# Designing a minibinder against an actinomycete VOC domain-containing protein

Our target is a VOC domain-containing protein from Actinomycetes.

Target sequence: MSDEAPSYLGLAPYLYYTDATEAVEWLTRVFGFREKVRYVDAAGEVFQATVLAGTAEIQLTAVDEGYWEAKGVDGPVGQLNVVYVDDVDTQYERVKEAVGETVEVTTPQDQPYGARLFTVQDIGGNSWAFWQRVSDTVDLPVGWQEIRAEDDS

Starting minibinder: GPFDPEFKVHASIREARKALPNVDKMSPGERQAAYKKFRAIFRERIPSEENFQLADKMLKIFLKV

In silico complex, binder last:
């Protein structure tokens, strides 16, 4: 058995958009993500791109309008993208100002697990939460436990 | 950055759409002939059976066959 495991160098979700050119514009304008690279077809339309949430890479791919139907769903399901931020209220104001009423944006609220967060769906139907740690205290239901790994600190 | 594992699916259907800009004006026979042609191309380009089946479904949806 190997006695040395490889190091992880990162994790990047793949997100799918029927208009990836528009998605790069939207994510950079609305969320403040930074474009790293785009790959364009002969017409100049994005078919793949990478944007950055801080140091985290997010991969974007253009898919055909029939993609979700071929998968048997109406759009992306089963995933929430959590972006940890140092000031969730400022991020909310940025997002709300940029989108107005075109998409639903929940109001930032303190959660019983020590986060202040809001949620928003992007133009591809992907779900996002912007998440700020505001307390170390976690209010759990009766009988539930927080059990932490003991390494480090 | 790395291209996703379905890249050949997406590239293939994009080429088919570029080659067939007026599907709504094609007869059913023309659509079926185009389907058979592009399905054969996809079979050669997409070695993964799972990805080929996805591309085949997308091609049927696009061509309305």
């Amino acid at each position: 058995m190997s006695d040395e495991a490889p190091s992880y160098l990162g994790l990047a979700p793949y997100l799918y958009y029927t208009d990836a050119t528009e998605a790069v514009e939207w994510l950079t304008r609305v969320f403040g993500f930074r474009e790293k690279v785009r790959y364009v077809d002969a017409a100049g339309e994005v078919f793949q791109a990478t944007v950055l949430a801080g140091t985290a890479e997010i991969q974007l791919t253009a898919v055909d309008e029939g993609y979700w139907e071929a998968k048997g769903v109406d759009g992306p399901v089963g995933q929430l993208n959590v972006v940890y931020v140092d000031d969730v209220d400022t991020q909310y104001e940025r997002v709300k100002e940029a989108v107005g009423e075109t998409v639903e944006v929940t109001t930032p609220q303190d959660q019983p697990y020590g986060a202040r967060l809001f949620t928003v769906q992007d133009i591809g139907g992907n779900s996002w939460a912007f998440w700020q740690r505001v307390s170390d205290t976690v209010d759990l239901p009766v009988g539930w436990q927080e059990i932490r790994a003991e390494d480090d600190s | 950055g790395p291209f996703d594992p379905e890249f050949k699916v997406h590239a293939s259907i994009r080429e088919a759409r570029k080659a067939l800009p007026n599907v709504d004006k094609m007869s059913p026979g023309e659509r079926q002939a185009a389907y058979k042609k592009f399905r054969a191309i996809f079979r050669e380009r997409i070695p993964s059976e799972e990805n080929f089946q996805l591309a085949d479904k997308m091609l049927k949806i696009f061509l309305k066959v």

Every structure and outcome here is computed rather than measured, so each statement about binding is a prediction drawn from a modelled interface.

## Round 1: Phe7Tyr, Arg14Gly and Leu54Lys

We begin with three substitutions in the binder. In its first helix, Phe7 and Arg14 rest against the target's Phe47, and Arg14 forms a salt bridge with the target's Asp41. In its third helix, Leu54 touches the target's Lys71.

Predicted affinity falls sharply, and the starting design remains our baseline. The variant has no reliable docked position, so we cannot inspect contacts or single out a cause.

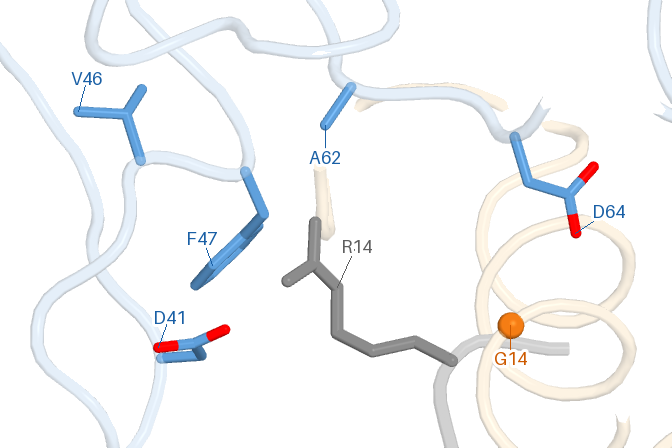
Binder Arg14Gly near the target's Asp41 and Phe47, with the old side chain gray, the new one orange and target residues blue. Throughout, dashed lines are the polar contacts of just the one model drawn; the text follows the consensus of the predictions, so the two can differ.

## Round 2: Lys18Tyr

Lys18, further along the binder's first helix, has no lasting contact with the target. It becomes tyrosine.

The predicted effect is positive, and this is the new baseline. Tyr18 hydrogen-bonds to the target's Asp41 and lies against Asp41 and Ala43, while binder Arg14 gains a hydrogen bond to the target's Val46 backbone. Tyrosine probably suits this loop because it offers both a flat packing surface and a hydroxyl for the carboxylate.

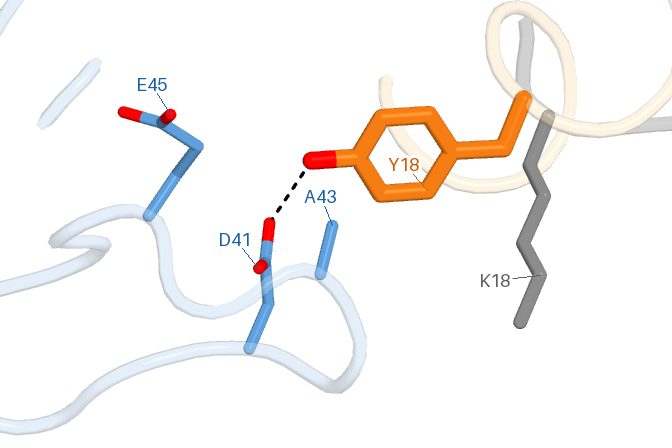
Binder Lys18Tyr beside the target's Asp41, Ala43 and Glu45.

## Round 3: Pro5Ala, Glu6Lys and Ala11Gly

In the binder's opening loop, Pro5 makes no consistent contact, while Glu6 hydrogen-bonds to the target's Tyr67 and pairs with its Lys71. Binder Ala11, in the first helix, just grazes the target's Phe47.

Predicted affinity falls, so we keep the baseline. Lys6 trades the glutamate's partners for the target's Tyr14 and Tyr16, and binder Phe3 and Asp4 lose contacts with that Tyr14. The broken salt bridge may matter, but so may the flexibility added by removing proline and introducing glycine.

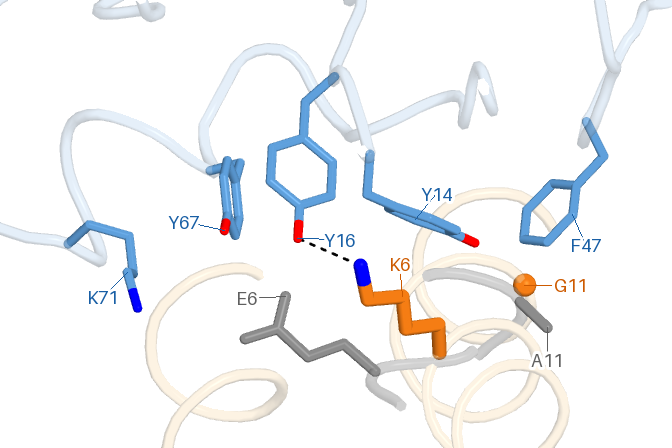
Binder Glu6Lys and Ala11Gly with the target's Tyr14, Tyr16, Phe47, Tyr67 and Lys71.

## Round 4: Ile13Met

Ile13, in the binder's first helix, leans on the target's Asp64. We try methionine.

Predicted affinity is essentially unchanged, and the baseline stands. Met13 touches the same aspartate, suggesting that either nonpolar side chain can supply this contact.

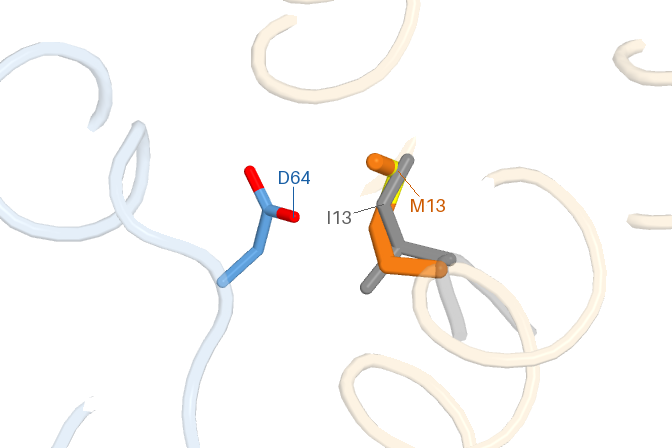
Binder Ile13Met next to the target's Asp64.

## Round 5: Arg14Gly

Now binder Arg14 alone becomes glycine. The arginine reaches the target's Asp41 by a salt bridge, the Val46 backbone by a hydrogen bond, and Phe47 by packing.

The modelled interface deteriorates badly, and we discard the variant. Gly14 holds nothing. Its neighbors suffer too: Arg17 loses its salt bridge to the target's Glu65, and Tyr18 its hydrogen bond to Asp41. Arginine appears to anchor this stretch of helix, and its removal could by itself explain round 1.

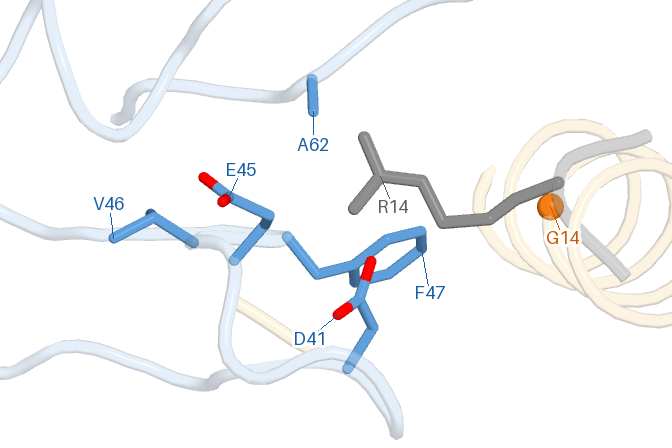
Binder Arg14Gly with the target's Asp41, Glu45, Val46 and Phe47.

## Round 6: Asp4Asn, Ile13Met and Met58Leu

Binder Asp4, in the opening loop, touches the target's Tyr14 and makes a backbone hydrogen bond to it. Ile13 meets the target's Asp64, and Met58, in the third helix, meets Asp64 and Tyr67.

This combination is predicted to boost binding, and all three substitutions enter the baseline. Asn4 keeps the old contacts and adds the target's Thr61, Met13 stays on Asp64, and Leu58 settles against Asp64, Gly66 and Ala70. Binder His10 and Lys57 gain hydrogen bonds to the target's backbone, though some other contacts disappear.

Ile13Met was neutral alone, which points toward the other two without separating them. Shedding a negative charge near an acidic target could help, as could leucine's fit against small residues.

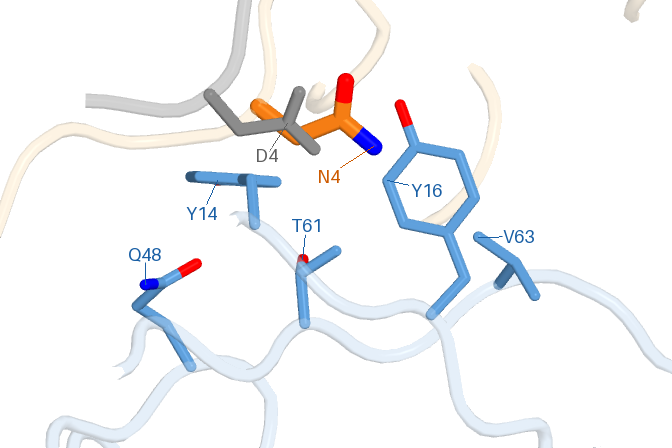
Binder Asp4Asn among the target's Tyr14, Tyr16, Gln48 and Thr61.

## Round 7: Lys57Tyr and Ile61Val

Both positions lie in the binder's third helix. Lys57 hydrogen-bonds to the backbone of the target's Ala70, and Ile61 sits against Glu69 and Ala70.

The predicted effect is strongly negative, so neither is kept. Tyr57 does hydrogen-bond to the target's Glu69, but Val61 only brushes Glu65 and Gly66, and binder Leu58 loses Ala70. Valine may be too short, or tyrosine may displace the helix. Evidently a new hydrogen bond guarantees nothing.

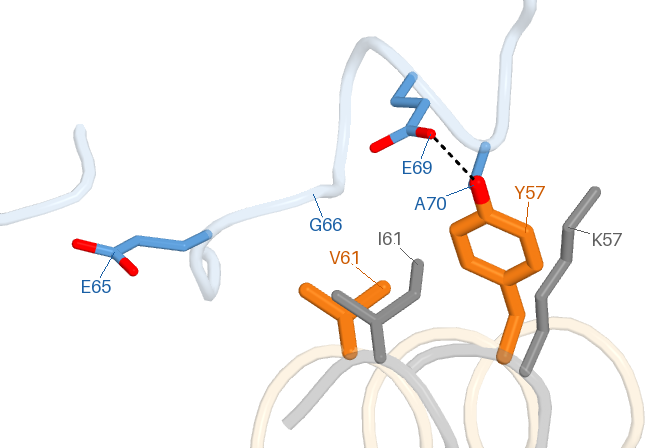
Binder Lys57Tyr and Ile61Val facing the target's Glu65, Gly66, Glu69 and Ala70.

## Round 8: Glu6Met, Arg14Tyr and Arg17His

Here we replace three charged binder residues. Glu6 pairs with the target's Lys71 and Arg17 with its Asp64 and Glu65. Arg14 engages Asp41, Phe47 and the backbone of Glu45 and Val46.

Predicted affinity falls steeply, and the baseline stays. The model cannot place this variant with confidence. Removing so many complementary charges is a plausible cause, though we cannot apportion the loss.

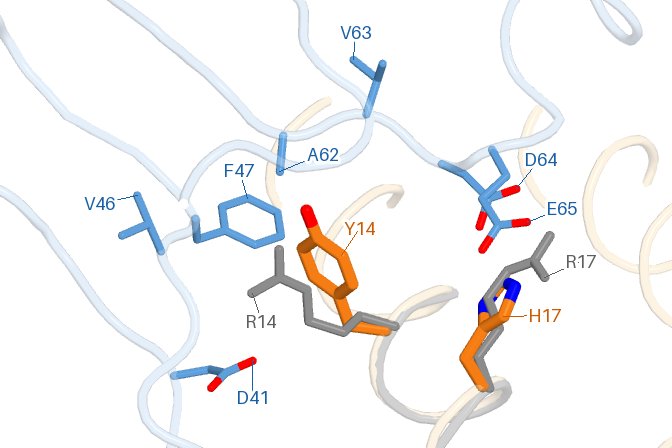
Binder Arg14Tyr and Arg17His, laid onto the earlier design's pose, near the target's Asp41, Phe47, Asp64 and Glu65.

## Round 9: Phe3Met and Arg14Gly

Phe3, in the binder's opening loop, lies against the target's Tyr39 and Gln48. Its substitution accompanies that of Arg14, the partner of the target's Asp41.

The pair is predicted to diminish binding greatly and is dropped. Met3 only skims the target's Tyr14 and Gln48, Gly14 makes no stable contact, and binder Arg17 again loses Glu65. Since Arg14Gly was so costly alone, we learn little about methionine.

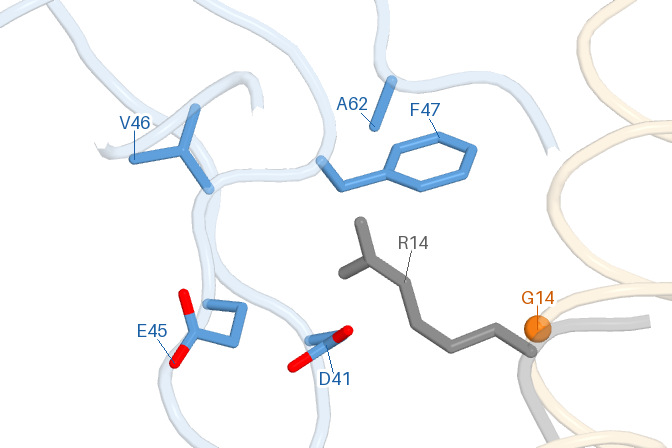
Binder Arg14Gly beside the target's Asp41, Glu45, Val46, Phe47 and Ala62.

## Round 10: His10Asn

His10, in the binder's first helix, touches the target's Phe47, Val63 and Tyr67 and hydrogen-bonds to the Asp64 backbone. It becomes asparagine.

Predicted affinity holds about level, and histidine stays in the baseline. Asn10 gives up Tyr67 but keeps the rest, so an amide seems able to do the ring's essential work.

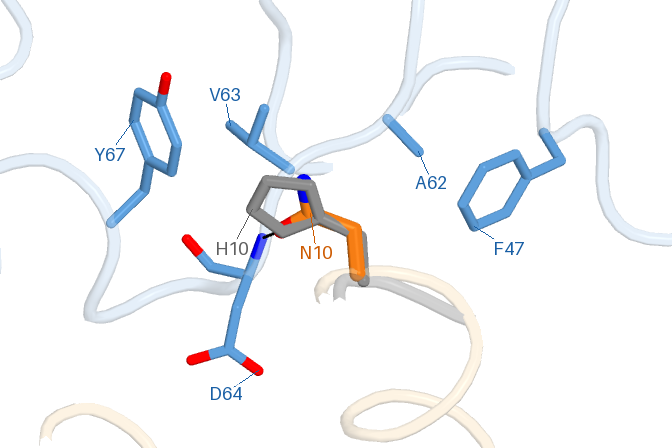
Binder His10Asn among the target's Phe47, Val63, Asp64 and Tyr67.

## Round 11: Glu6Lys and Tyr18Phe

Binder Glu6 engages the target's Tyr67 and Lys71. Binder Tyr18 covers the target's Asp41 and Ala43 and hydrogen-bonds to the aspartate.

The modelled interface deteriorates severely, and we retain the baseline. Neither Lys6 nor Phe18 keeps a dependable contact. The hydroxyl may be what holds the ring in place, but the charge reversal near the target's Lys71 could also account for the loss.

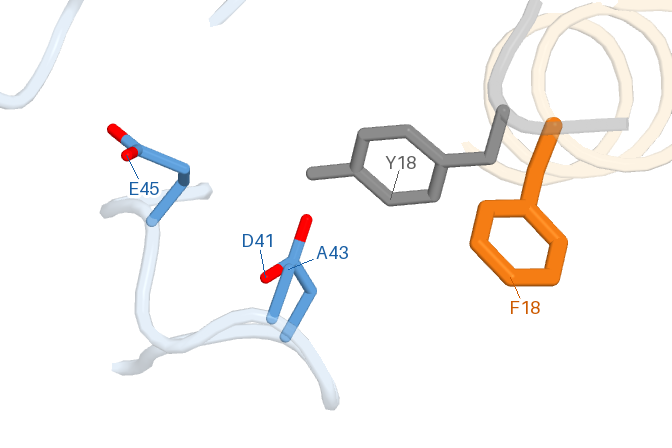
Binder Tyr18Phe near the target's Asp41, Ala43 and Glu45.

## Round 12: Phe3Glu and His10Asn

Binder Phe3 contacts the target's Tyr39 and Gln48, while binder His10 meets Phe47, Val63, Tyr67 and the Asp64 backbone.

Predicted affinity rises, and both substitutions join the baseline. Asn10 behaves as before, and Glu3 makes only glancing contact with the target's Tyr14 and Gln48. Binder Asn4 gains a hydrogen bond to the target's Tyr16, while binder Lys57 loses its bond to Ala70.

His10Asn alone was neutral on the same baseline, so Phe3Glu likely makes the difference, at least in this pairing. Its own contacts do not explain why; perhaps the loop settles better without the ring.

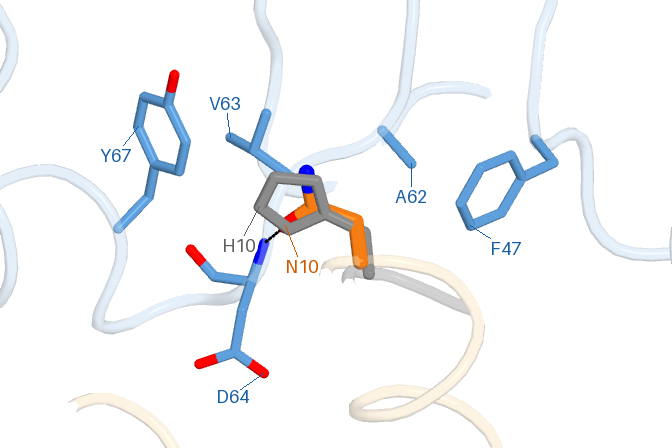
Binder His10Asn with the target's Phe47, Ala62, Val63, Asp64 and Tyr67.

## Round 13: Glu6Gln, Asn10Asp and Leu54Trp

Binder Glu6 and Leu54 both contact the target's Lys71, and Glu6 also reaches Tyr67. Binder Asn10 touches the target's Phe47 and Val63 and bonds to the Asp64 backbone.

We see a large negative predicted effect, and keep none of these. Trp54 spreads across the target's Tyr67, Ala70 and Lys71, but Gln6 disengages, Asp10 retains only Phe47, and the opening loop loses hydrogen bonds to the target's Tyr14 and Tyr16. Aspartate lacks asparagine's side-chain donor and brings negative charge near Asp64, which is one possible cause among several.

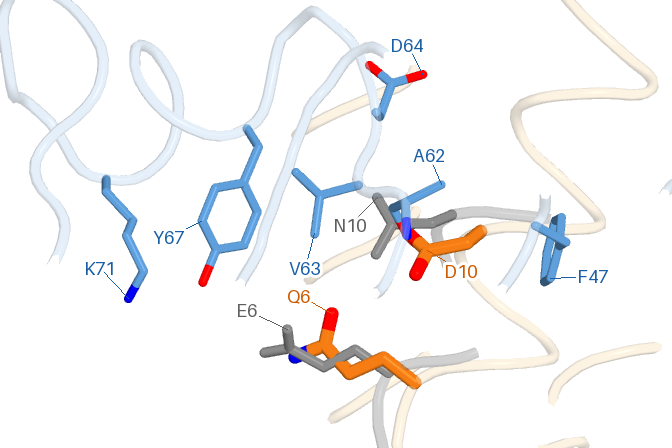
Binder Asn10Asp and Glu6Gln with the target's Phe47, Val63, Asp64, Tyr67 and Lys71.

## Round 14: Arg14Glu

This substitution reverses the charge of binder Arg14, which contacts the target's Asp41, Phe47 and the backbone of Glu45 and Val46.

Predicted affinity falls dramatically, leaving the baseline in place. No trustworthy complex emerges. Glutamate presumably repels Asp41, and it cannot donate hydrogen bonds to backbone carbonyls.

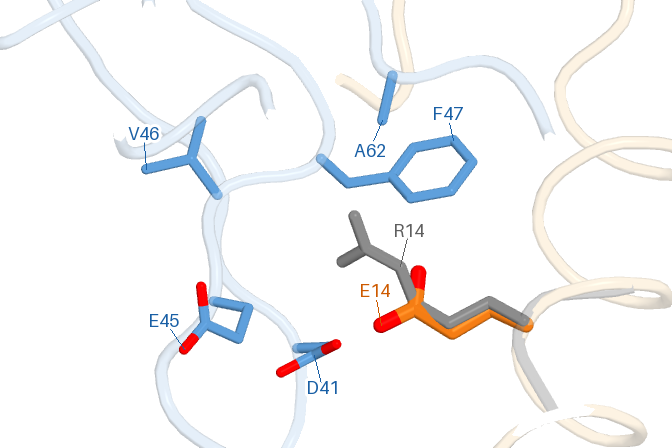
Binder Arg14Glu, laid onto the earlier design's pose, near the target's Asp41, Glu45, Val46 and Phe47.

## Round 15: Lys57Glu

This substitution reverses the charge of binder Lys57, which now only lightly touches the target's Ala70.

The predicted effect is negligible, and we keep lysine. Glu57 rests against Ala70. With no salt bridge at stake, charge seems to matter little here.

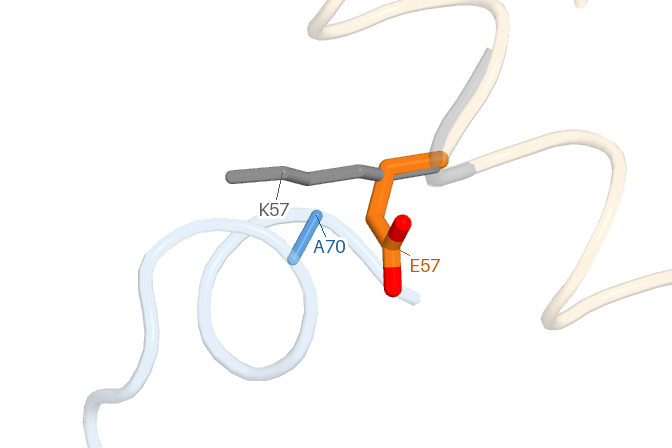
Binder Lys57Glu beside the target's Ala70.

## Round 16: Asn10Met and Ala11Asp

These neighbors in the binder's first helix both touch the target's Phe47. Asn10 also meets Val63 and bonds to the Asp64 backbone.

Together they are predicted to diminish binding substantially, so the baseline holds. Met10 touches the target's Val63, Asp64 and Tyr67 but forms no hydrogen bond, Asp11 loses contact, and neither covers Phe47. The missing donor and a charge beside that aromatic ring are both plausible causes.

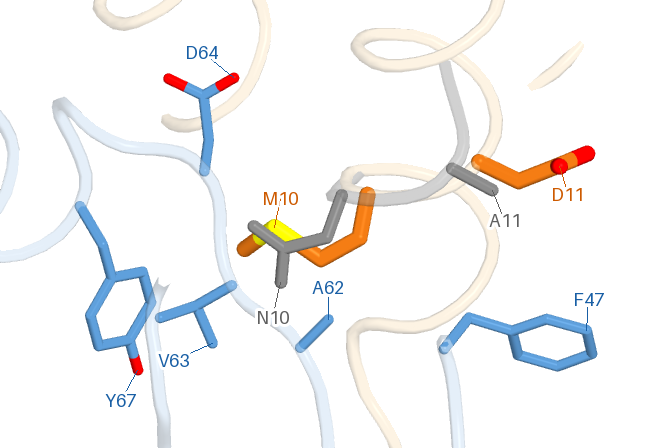
Binder Asn10Met and Ala11Asp with the target's Phe47, Val63, Asp64 and Tyr67.

## Round 17: Arg14His and Ser48Asp

Binder Arg14 holds the target's Asp41, Phe47 and the Glu45 and Val46 backbone. Binder Ser48 sits in a loop with no regular target contact.

The modelled interface deteriorates markedly, and the variant is set aside. His14 still reaches Phe47 and hydrogen-bonds to Asp41, but the salt bridge and backbone bonds are gone. Asp48 remains off the interface, so the shorter, mostly neutral histidine is the likelier cause.

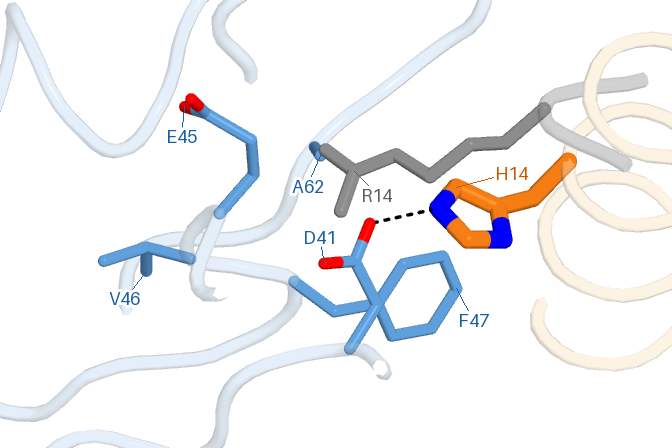
Binder Arg14His with the target's Asp41, Glu45, Val46 and Phe47.

## Round 18: Asn4Phe, Arg14Tyr and Arg17Gly

Binder Asn4 hydrogen-bonds to the target's Tyr14, Tyr16 and Gln48 and touches Thr61. Binder Arg14 pairs with the target's Asp41, and Arg17 with Asp64 and Glu65.

Predicted affinity falls a long way, and the baseline is unchanged. The model finds no convincing placement. Losing Arg14 may be enough, so the other substitutions cannot be judged individually.

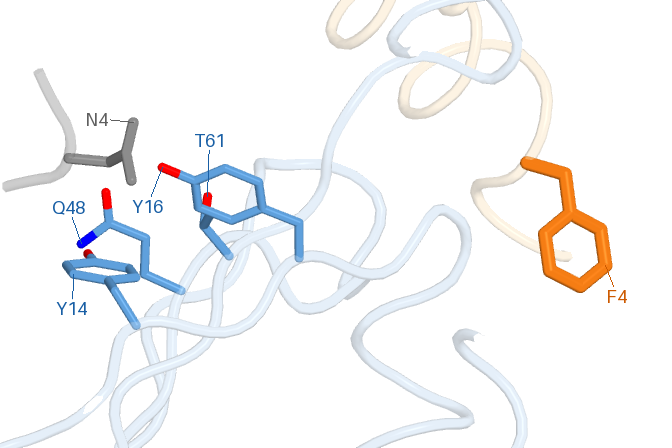
Binder Asn4Phe, laid onto the earlier design's pose, among the target's Tyr14, Tyr16, Gln48 and Thr61.

## What this target wants from a binder

The best design comes from round 12 and carries Phe3Glu, Asp4Asn, His10Asn, Ile13Met, Lys18Tyr and Met58Leu. It is predicted to bind far better than the start, with a confidently modelled interface.

Final minibinder: GPENPEFKVNASMREARYALPNVDKMSPGERQAAYKKFRAIFRERIPSEENFQLADKLLKIFLKV

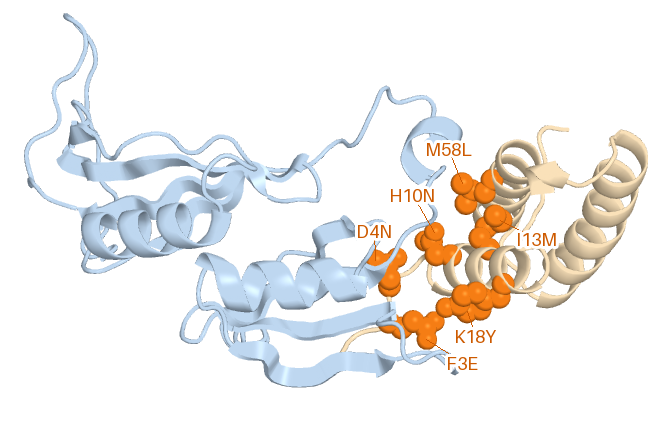
The whole final complex, with the target pale blue, the binder pale orange and side chains that differ from the start as orange spheres.

Above all, the predictions favor arginine at binder position 14, where its length, charge and donors serve the target's Asp41, Phe47 and nearby backbone together. Tyrosine at position 18 reinforces that site. Binder Phe7, Asn10 and Ala11 also surround the target's Phe47, and position 10 appears to want a neutral donor, histidine or asparagine, for the Asp64 backbone.

On less direct evidence, they favor keeping binder Arg17 opposite the target's Asp64 and Glu65, and binder Glu6 opposite Tyr67 and Lys71. The preferred opening loop has Glu3 and Asn4, the latter bonding to the target's strands. In the third helix, nonpolar Leu54, Leu58 and Ile61 cover the target's surface from Asp64 to Lys71.

Binder position 13 tolerates isoleucine or methionine, and position 57 either charge. What the predictions advise against is replacing Arg14 and, more tentatively, breaking the other salt bridges, removing Tyr18's hydroxyl, shortening Ile61, or placing acids at positions 10 and 11.